User: The target is PqqD (coenzyme PQQ synthesis protein D) from Pelotomaculum: MYKELKDIYHYFPIMIPIYWMEDEKMGQIVISLEDRGRMILDKDASTVWKELDGYSTVSRIIETTGISEDEVISILEELAEQELIVLKTLDARIWKSEGK

The starting design is an 83-residue minibinder: SPHYIFEPYPPETRKALRELKKLLKKAPEMTPEELAREGEKWLEKHGGILAEIPRMAVQDLIEALKKGENVERQISAMLGPPQ

A model of the two together, with the target as the first chain:
């Protein structure tokens, strides 16, 4: 879905408002999906999720996590498909921040 | 290659969470004190069957209401995206 976006590396993945926690025993992220159930991210996806600070591009996330480019993009595509993140350009973030 | 596992909540847990969803949808028409009281009743009735995250979310909501904090964002996160 997002795999074919031009310049995806400059997009910012943004979490939606949602409840989640890190399970200390598993070292993995657990996300509560309303009244349906919970989603348990694998180790790589958990690592990526924890880097979603709203200020990091896809390129920065690849660099910081050390996870391969293809795997990070695959993880972000799955998260977007589940509507847990949105990908925003720098321009969209700047205009919102200015309040205009 | 899936990067996650989905675990459905048990049926009785899902039923309790649907009741919670109905309560949260009424929240704009309730005072903070009424909402906190209803949240406490819901926890007392269902607390033994809750998964950890839903229990924590309702406990956090009740605490925020008692502190007089704005809870609109918390409720939105608990309800998820509009249907």
């Amino acid at each position: 879905m997002y795999k074919e976006l031009k310049d995806i590396y400059h997009y910012f993945p943004i979490m939606i408002p949602i409840y989640w926690m890190e399970d200390e025993k598993m070292g993995q992220i657990v996300i509560s999906l309303e009244d349906r159930g919970r989603m348990i991210l694998d180790k790589d996806a958990s690592t990526v999720w924890k880097e979603l600070d709203g200020y990091s591009t896809v390129s920065r996330i690849i660099e910081t996590t050390g996870i391969s480019e293809d795997e990070v993009i695959s993880i972000l595509e799955e998260l977007a498909e589940q509507e847990l993140i949105v990908l925003k350009t720098l321009d969209a973030r700047i205009w919102k921040s200015e309040g205009k | 290659s899936p990067h996650y596992i989905f675990e459905p909540y048990p049926p009785e847990t899902r039923k309790a969470l649907r009741e919670l969803k109905k309560l949260l949808k009424k929240a704009p028409e309730m005072t903070p004190e009424e909402l906190a009281r209803e949240g406490e009743k819901w926890l007392e009735k269902h607390g033994g069957i809750l998964a950890e995250i839903p229990r924590m979310a309702v406990q956090d909501l009740i605490e925020a209401l008692k502190k007089g904090e704005n809870v609109e964002r918390q409720i939105s996160a608990m309800l998820g995206p509009p249907q």

Where do they meet?

Model: Binder residues 3 to 7 run alongside the target strand carrying Arg38 and Ile40. The following loop and helix 1 face the target's Asp35 region, while helices 3 and 4 gather around its Tyr19. Every gain, loss or neutral effect here is a computational estimate, as is every structure.

User: What happens with Lys21Leu and Ala57Asn together?

Model: Lys21, in helix 1, grazes the target's Glu34 and Asp35, and Ala57, in helix 3, rests against its Tyr19. The pair is predicted to be strongly deleterious. No reliable binding arrangement emerges. Losing a positive charge near acids could hurt, as could crowding the tyrosine.

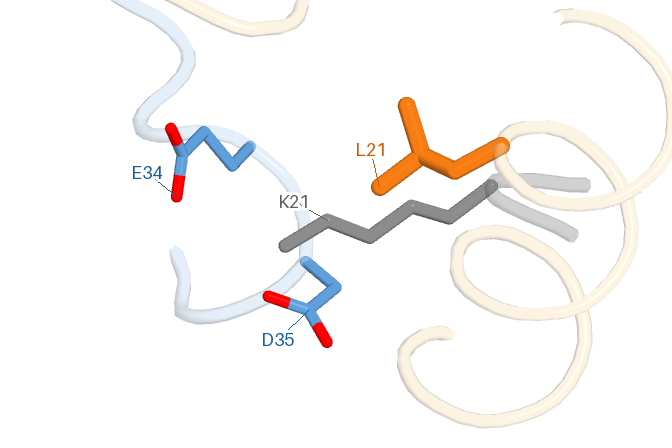
Lys21Leu, overlaid on the earlier design's pose near target Glu34 and Asp35, with the old side chain gray, the new one orange and target residues blue. Here and below, any dashes link polar atoms that lie close in one sampled model; the text follows the consensus of the predictions, so the two can differ.

User: What about Ala77Gly?

Model: Ala77, in helix 4, nestles against the target's Pro17, Ile18 and Tyr19. The swap is predicted to be deleterious. Glycine keeps only a faint touch with Tyr19, suggesting that alanine's methyl group fills useful space.

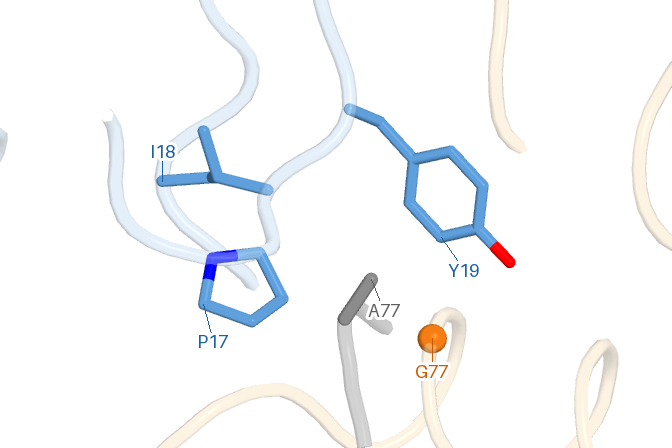
Ala77Gly beside target Pro17, Ile18 and Tyr19.

User: And Tyr9Glu?

Model: Tyr9, in the loop after the binder's strand, lies across target Asp35, Arg36 and Gly37, hydrogen-bonding to Ser32 and, backbone to backbone, to Arg36. The prediction is deleterious. Glutamate keeps the Gly37 contact and forms a salt bridge with target Arg38, which apparently cannot make up for the lost ring and hydrogen bonds.

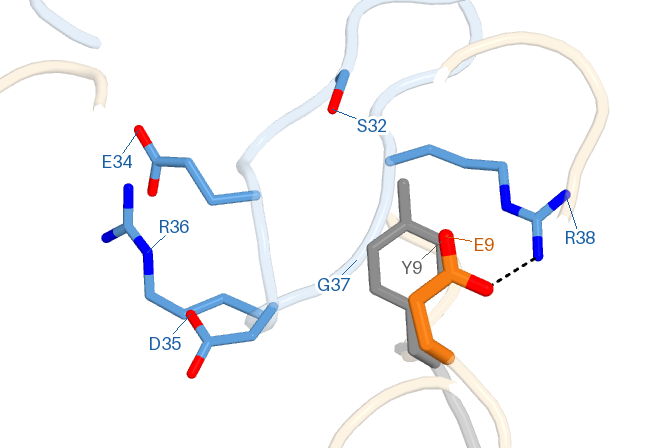
Tyr9Glu with target Ser32 and Glu34 through Arg38.

User: How does Leu17Phe with Ala57Gln fare?

Model: Leu17, in helix 1, leans on target Asp35, and Ala57 on target Tyr19. Together the swaps are predicted to be deleterious. Both new residues keep those partners, but the binder's Tyr9 loses its bond to target Ser32, and its Arg18 and Glu52 lose contacts too. Extra bulk at either position may displace the binder.

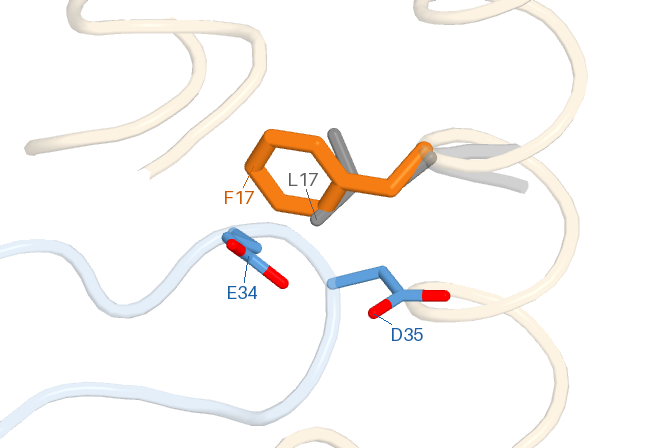
Leu17Phe near target Glu34 and Asp35.

User: What about Ile53Leu plus Pro81Phe?

Model: Ile53, in helix 3, covers target Tyr19, Met21, Val30 and Ser32, while Pro81, in the tail, meets target Ile16. This mutant is predicted to be deleterious. Leucine trades Val30 for Trp20 and Ile31, and phenylalanine only skims target Pro17. Either altered fit could be responsible.

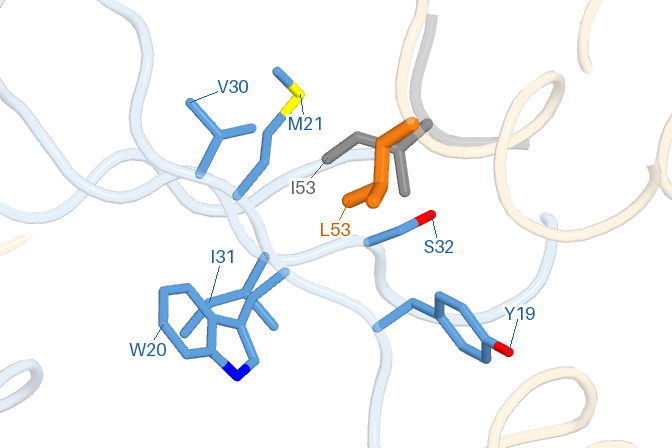
Ile53Leu among target Tyr19, Trp20, Met21, Val30, Ile31 and Ser32.

User: What does Met78Phe do?

Model: Met78, in helix 4, lies against target Tyr19. The swap is predicted to be neutral, and methionine stays. Phenylalanine only brushes target Tyr19 and Glu34, so close contact here may be dispensable.

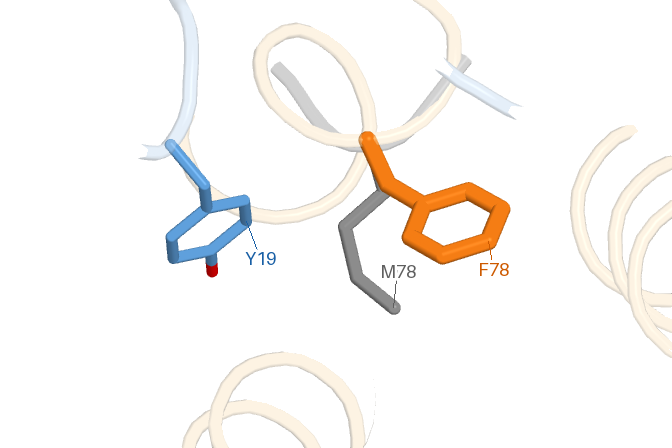
Met78Phe beside target Tyr19.

User: And Gln74Asn?

Model: Gln74, also in helix 4, just reaches target Tyr19. This swap is predicted to be beneficial, and the mutant becomes the current lead. Asparagine hydrogen-bonds to the tyrosine, probably because its shorter side chain holds the amide at a better distance.

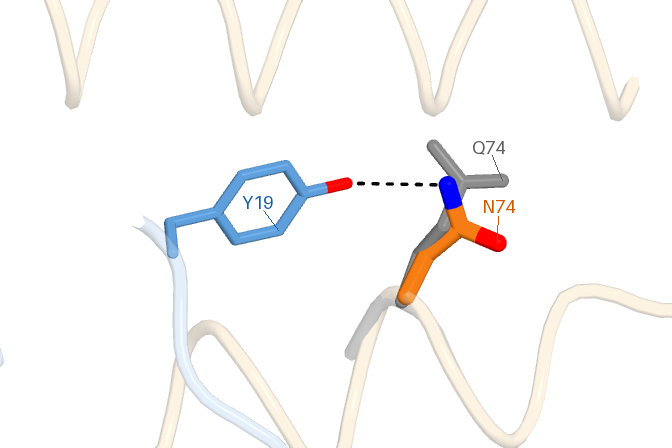
Gln74Asn beside target Tyr19.

User: How about Gly39Leu?

Model: The binder's Gly39, in helix 2, has no consistent partner on the target. Leucine is predicted to be beneficial and joins Asn74 in the current lead. It has no lasting target contact either, so the interface does not explain the gain. Leucine favors helices more than glycine does and might steady the fold.

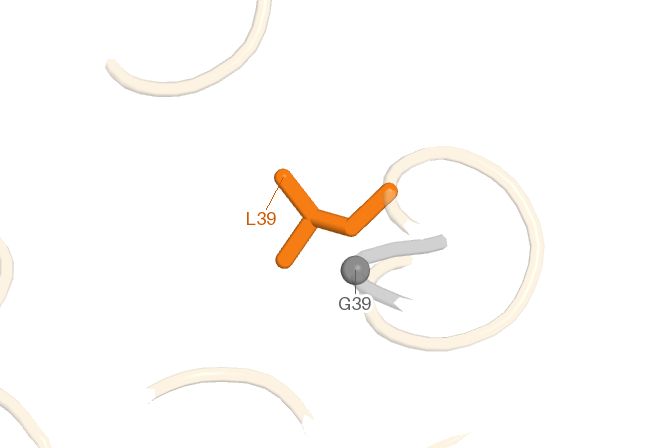
Gly39Leu, with no target residue near enough to draw.

User: What comes of Arg14Phe?

Model: Arg14, in helix 1, hydrogen-bonds to the backbone of target Asp35. The predicted effect is strongly deleterious. Phenylalanine touches Asp35 but cannot donate that bond, and a nonpolar ring probably suits this acidic spot poorly.

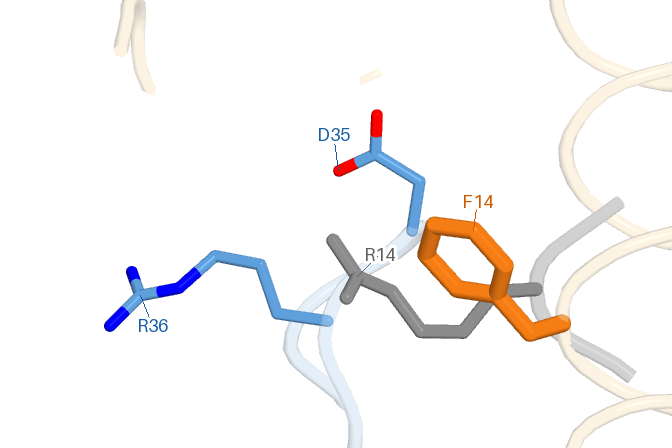
Arg14Phe near target Asp35 and Arg36.

User: And the charge reversal Glu52Arg?

Model: Glu52, in helix 3, rests on target Met21. The reversal is predicted to be neutral and is not kept. Arginine retains that contact and adds a salt bridge to target Glu24, but the binder's Arg18 loses one with target Asp35. The two may cancel.

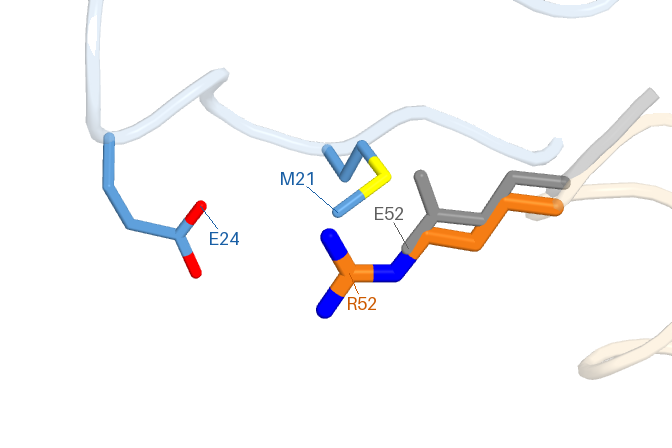
Glu52Arg with target Met21 and Glu24.

User: What about Ile53Phe with Asn74Gly?

Model: In the current lead, Ile53 covers target Tyr19, Trp20, Met21, Val30 and Ser32, and Asn74 bonds to Tyr19. The combination is predicted to be strongly deleterious. Phenylalanine misses Val30, glycine loses the hydrogen bond, and the binder's Lys21 and Glu52 let go of target Asp35 and Met21, respectively. An oversized ring and a missing amide could both contribute.

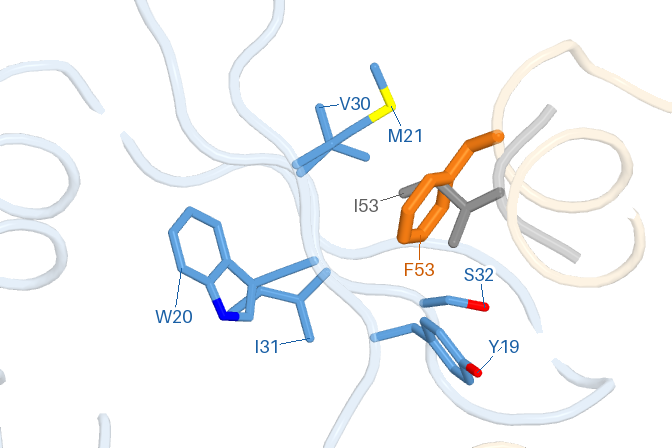
Ile53Phe among target Tyr19, Trp20, Met21, Val30, Ile31 and Ser32.

User: And Ala57Phe on its own?

Model: Ala57 sits directly against target Tyr19. Phenylalanine here is predicted to be highly deleterious. It still touches the tyrosine, and the binder's Asp60 gains a hydrogen bond to it, but Asn74 and Met78 lose their hold, and Pro81 leaves target Ile16. The ring seems to rearrange a snug site, consistent with the setbacks in the other mutants enlarging position 57.

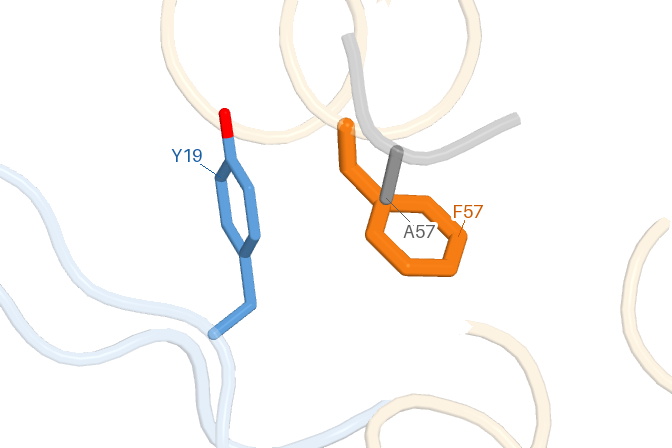
Ala57Phe beside target Tyr19.

User: What does Asn74Met do?

Model: It replaces the amide that hydrogen-bonds to target Tyr19, and the result is predicted to be deleterious. Methionine makes only glancing contact. Since glutamine also trails asparagine, both short reach and polarity appear to matter.

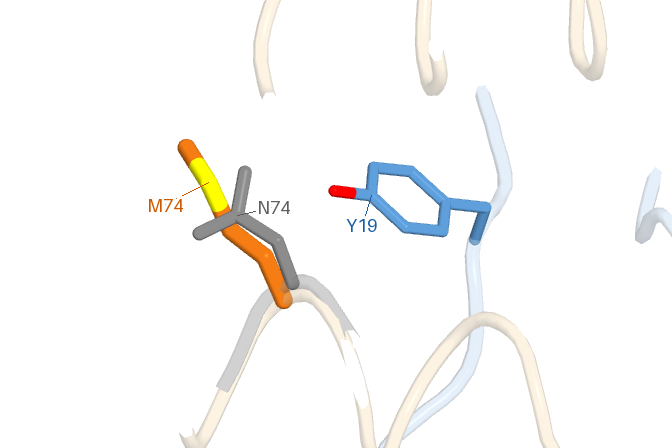
Asn74Met beside target Tyr19.

User: How about Tyr9Gln together with Asn74Glu?

Model: Tyr9 spans target Asp35 to Gly37 and bonds to Ser32 and Arg36, while Asn74 bonds to target Tyr19. A strongly deleterious effect is predicted. The binder has no dependable placement, so new contacts cannot be read. Disturbing both patches at once may be too much.

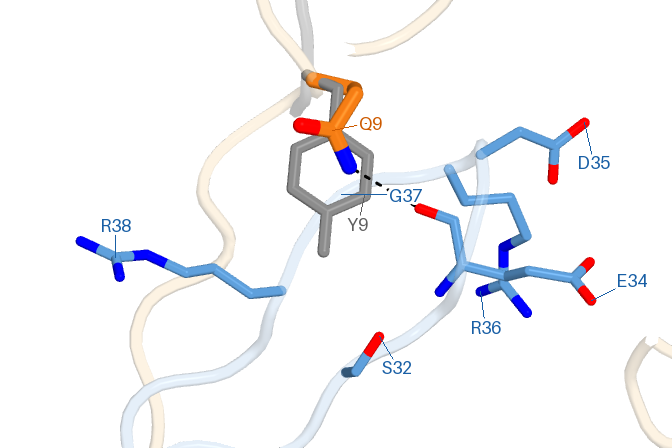
Tyr9Gln with target Ser32 and Glu34 through Arg38.

User: And Arg14Leu?

Model: This again replaces the arginine bonded to the backbone of target Asp35. It is predicted to be strongly deleterious. Leucine touches target Asp35 and Arg36, but the binder's Tyr9, Leu17 and Arg18 all lose contact with Asp35. As with phenylalanine, nonpolar contact seems a poor substitute for a charged hydrogen-bond donor.

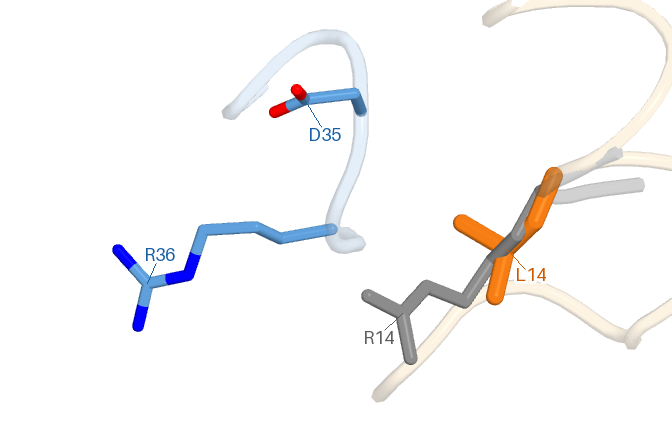
Arg14Leu near target Asp35 and Arg36.

User: What happens with Leu17Ala and Ala57Asp?

Model: Leu17 meets target Asp35, and Ala57 meets target Tyr19. These swaps are predicted to be severely deleterious. Both contacts persist, but the binder's Arg18, Glu52 and Ile53 slip off target Asp35, Met21 and Ser32, respectively. Shrinking the leucine may remove support, or aspartate may be too large and polar beside the tyrosine.

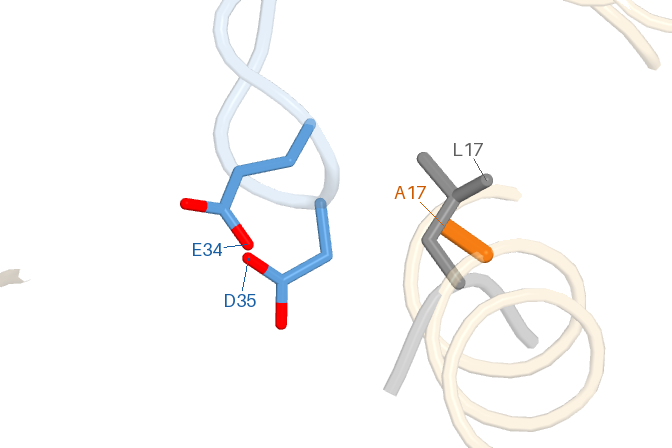
Leu17Ala near target Glu34 and Asp35.

User: What about Phe6Gln plus Leu79Lys?

Model: Phe6, in the binder's strand, lies over target Leu33, Arg36, Gly37 and Arg38, and Leu79, in helix 4, grazes target Glu34. The pair is predicted to be beneficial, and both enter the current lead. Glutamine keeps only Leu33, while lysine lightly touches Glu34 and Arg36. The binder's Lys21 gains a salt bridge to target Glu34 and its Pro81 reaches Leu33, though Tyr9 loses its hydrogen bonds and Asp35 contact. A resettled interface with more positive charge near Glu34 may explain the gain, but neither swap can be credited alone.

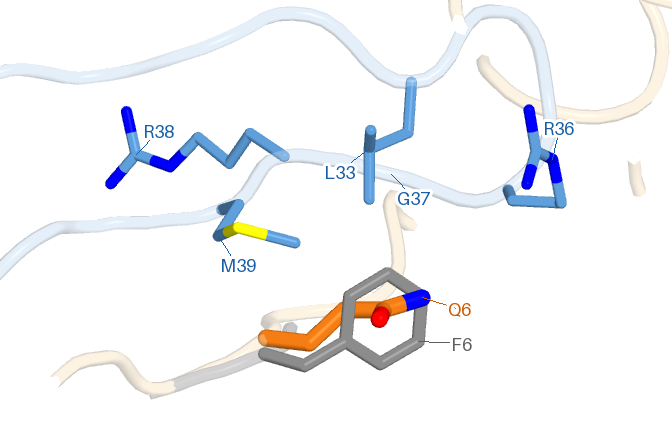
Phe6Gln with target Leu33 and Arg36 through Met39.

User: And Asp60Ile?

Model: Asp60, in helix 3, is only marginally in contact with target Tyr19. The swap is predicted to be strongly deleterious. No trustworthy complex emerges, which so light a contact does not explain. A branched, nonpolar side chain might disturb the tyrosine's surroundings or the binder's fold.

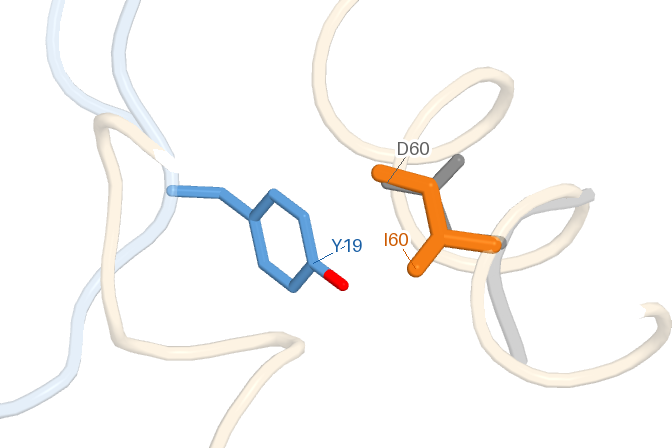
Asp60Ile, overlaid on the earlier design's pose beside target Tyr19.

User: Which design comes out best overall?

Model: The one carrying Phe6Gln, Gly39Leu, Gln74Asn and Leu79Lys. It is predicted to be far better than the start, with a confidently modelled interface.

Its sequence is: SPHYIQEPYPPETRKALRELKKLLKKAPEMTPEELARELEKWLEKHGGILAEIPRMAVQDLIEALKKGENVERNISAMKGPPQ

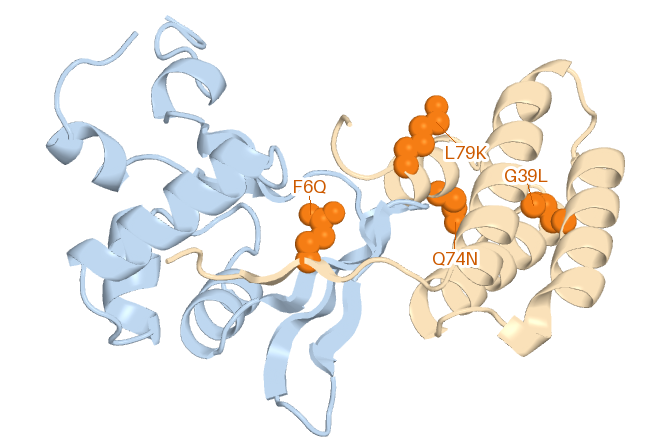
The whole final complex, with the target pale blue, the binder pale orange and side chains that differ from the start as orange spheres.

User: So what does this target want from a binder?

Model: The predictions favor a close fit around target Tyr19: small alanines at binder positions 57 and 77, and a short hydrogen-bonding amide, asparagine, at 74. Asp60 is worth keeping nearby, as is Ile53 over target Met21 and Val30, though 53 is only varied alongside other swaps. Positions 52 and 78 show some tolerance.

Near target Glu34 and Asp35, they favor positive residues such as the binder's Arg14, Arg18 and Lys21, although Arg14's hydrogen bond is not evident in the final model. Tyrosine is preferred to glutamate at 9. Gln6 and Lys79 are favored as a pair, and Leu39 helps from outside the interface.

The binder's His3, Tyr4, Ile5 and Glu7 are never varied, but they anchor the modelled complex through backbone bonds to target Arg38, Ile40 and Asp42, a hydrogen bond to Gln82 and a salt bridge to Arg38.

The predictions argue against bulk at 57, glycine at 77, longer side chains at 74, and nonpolar replacements at 14 or 60.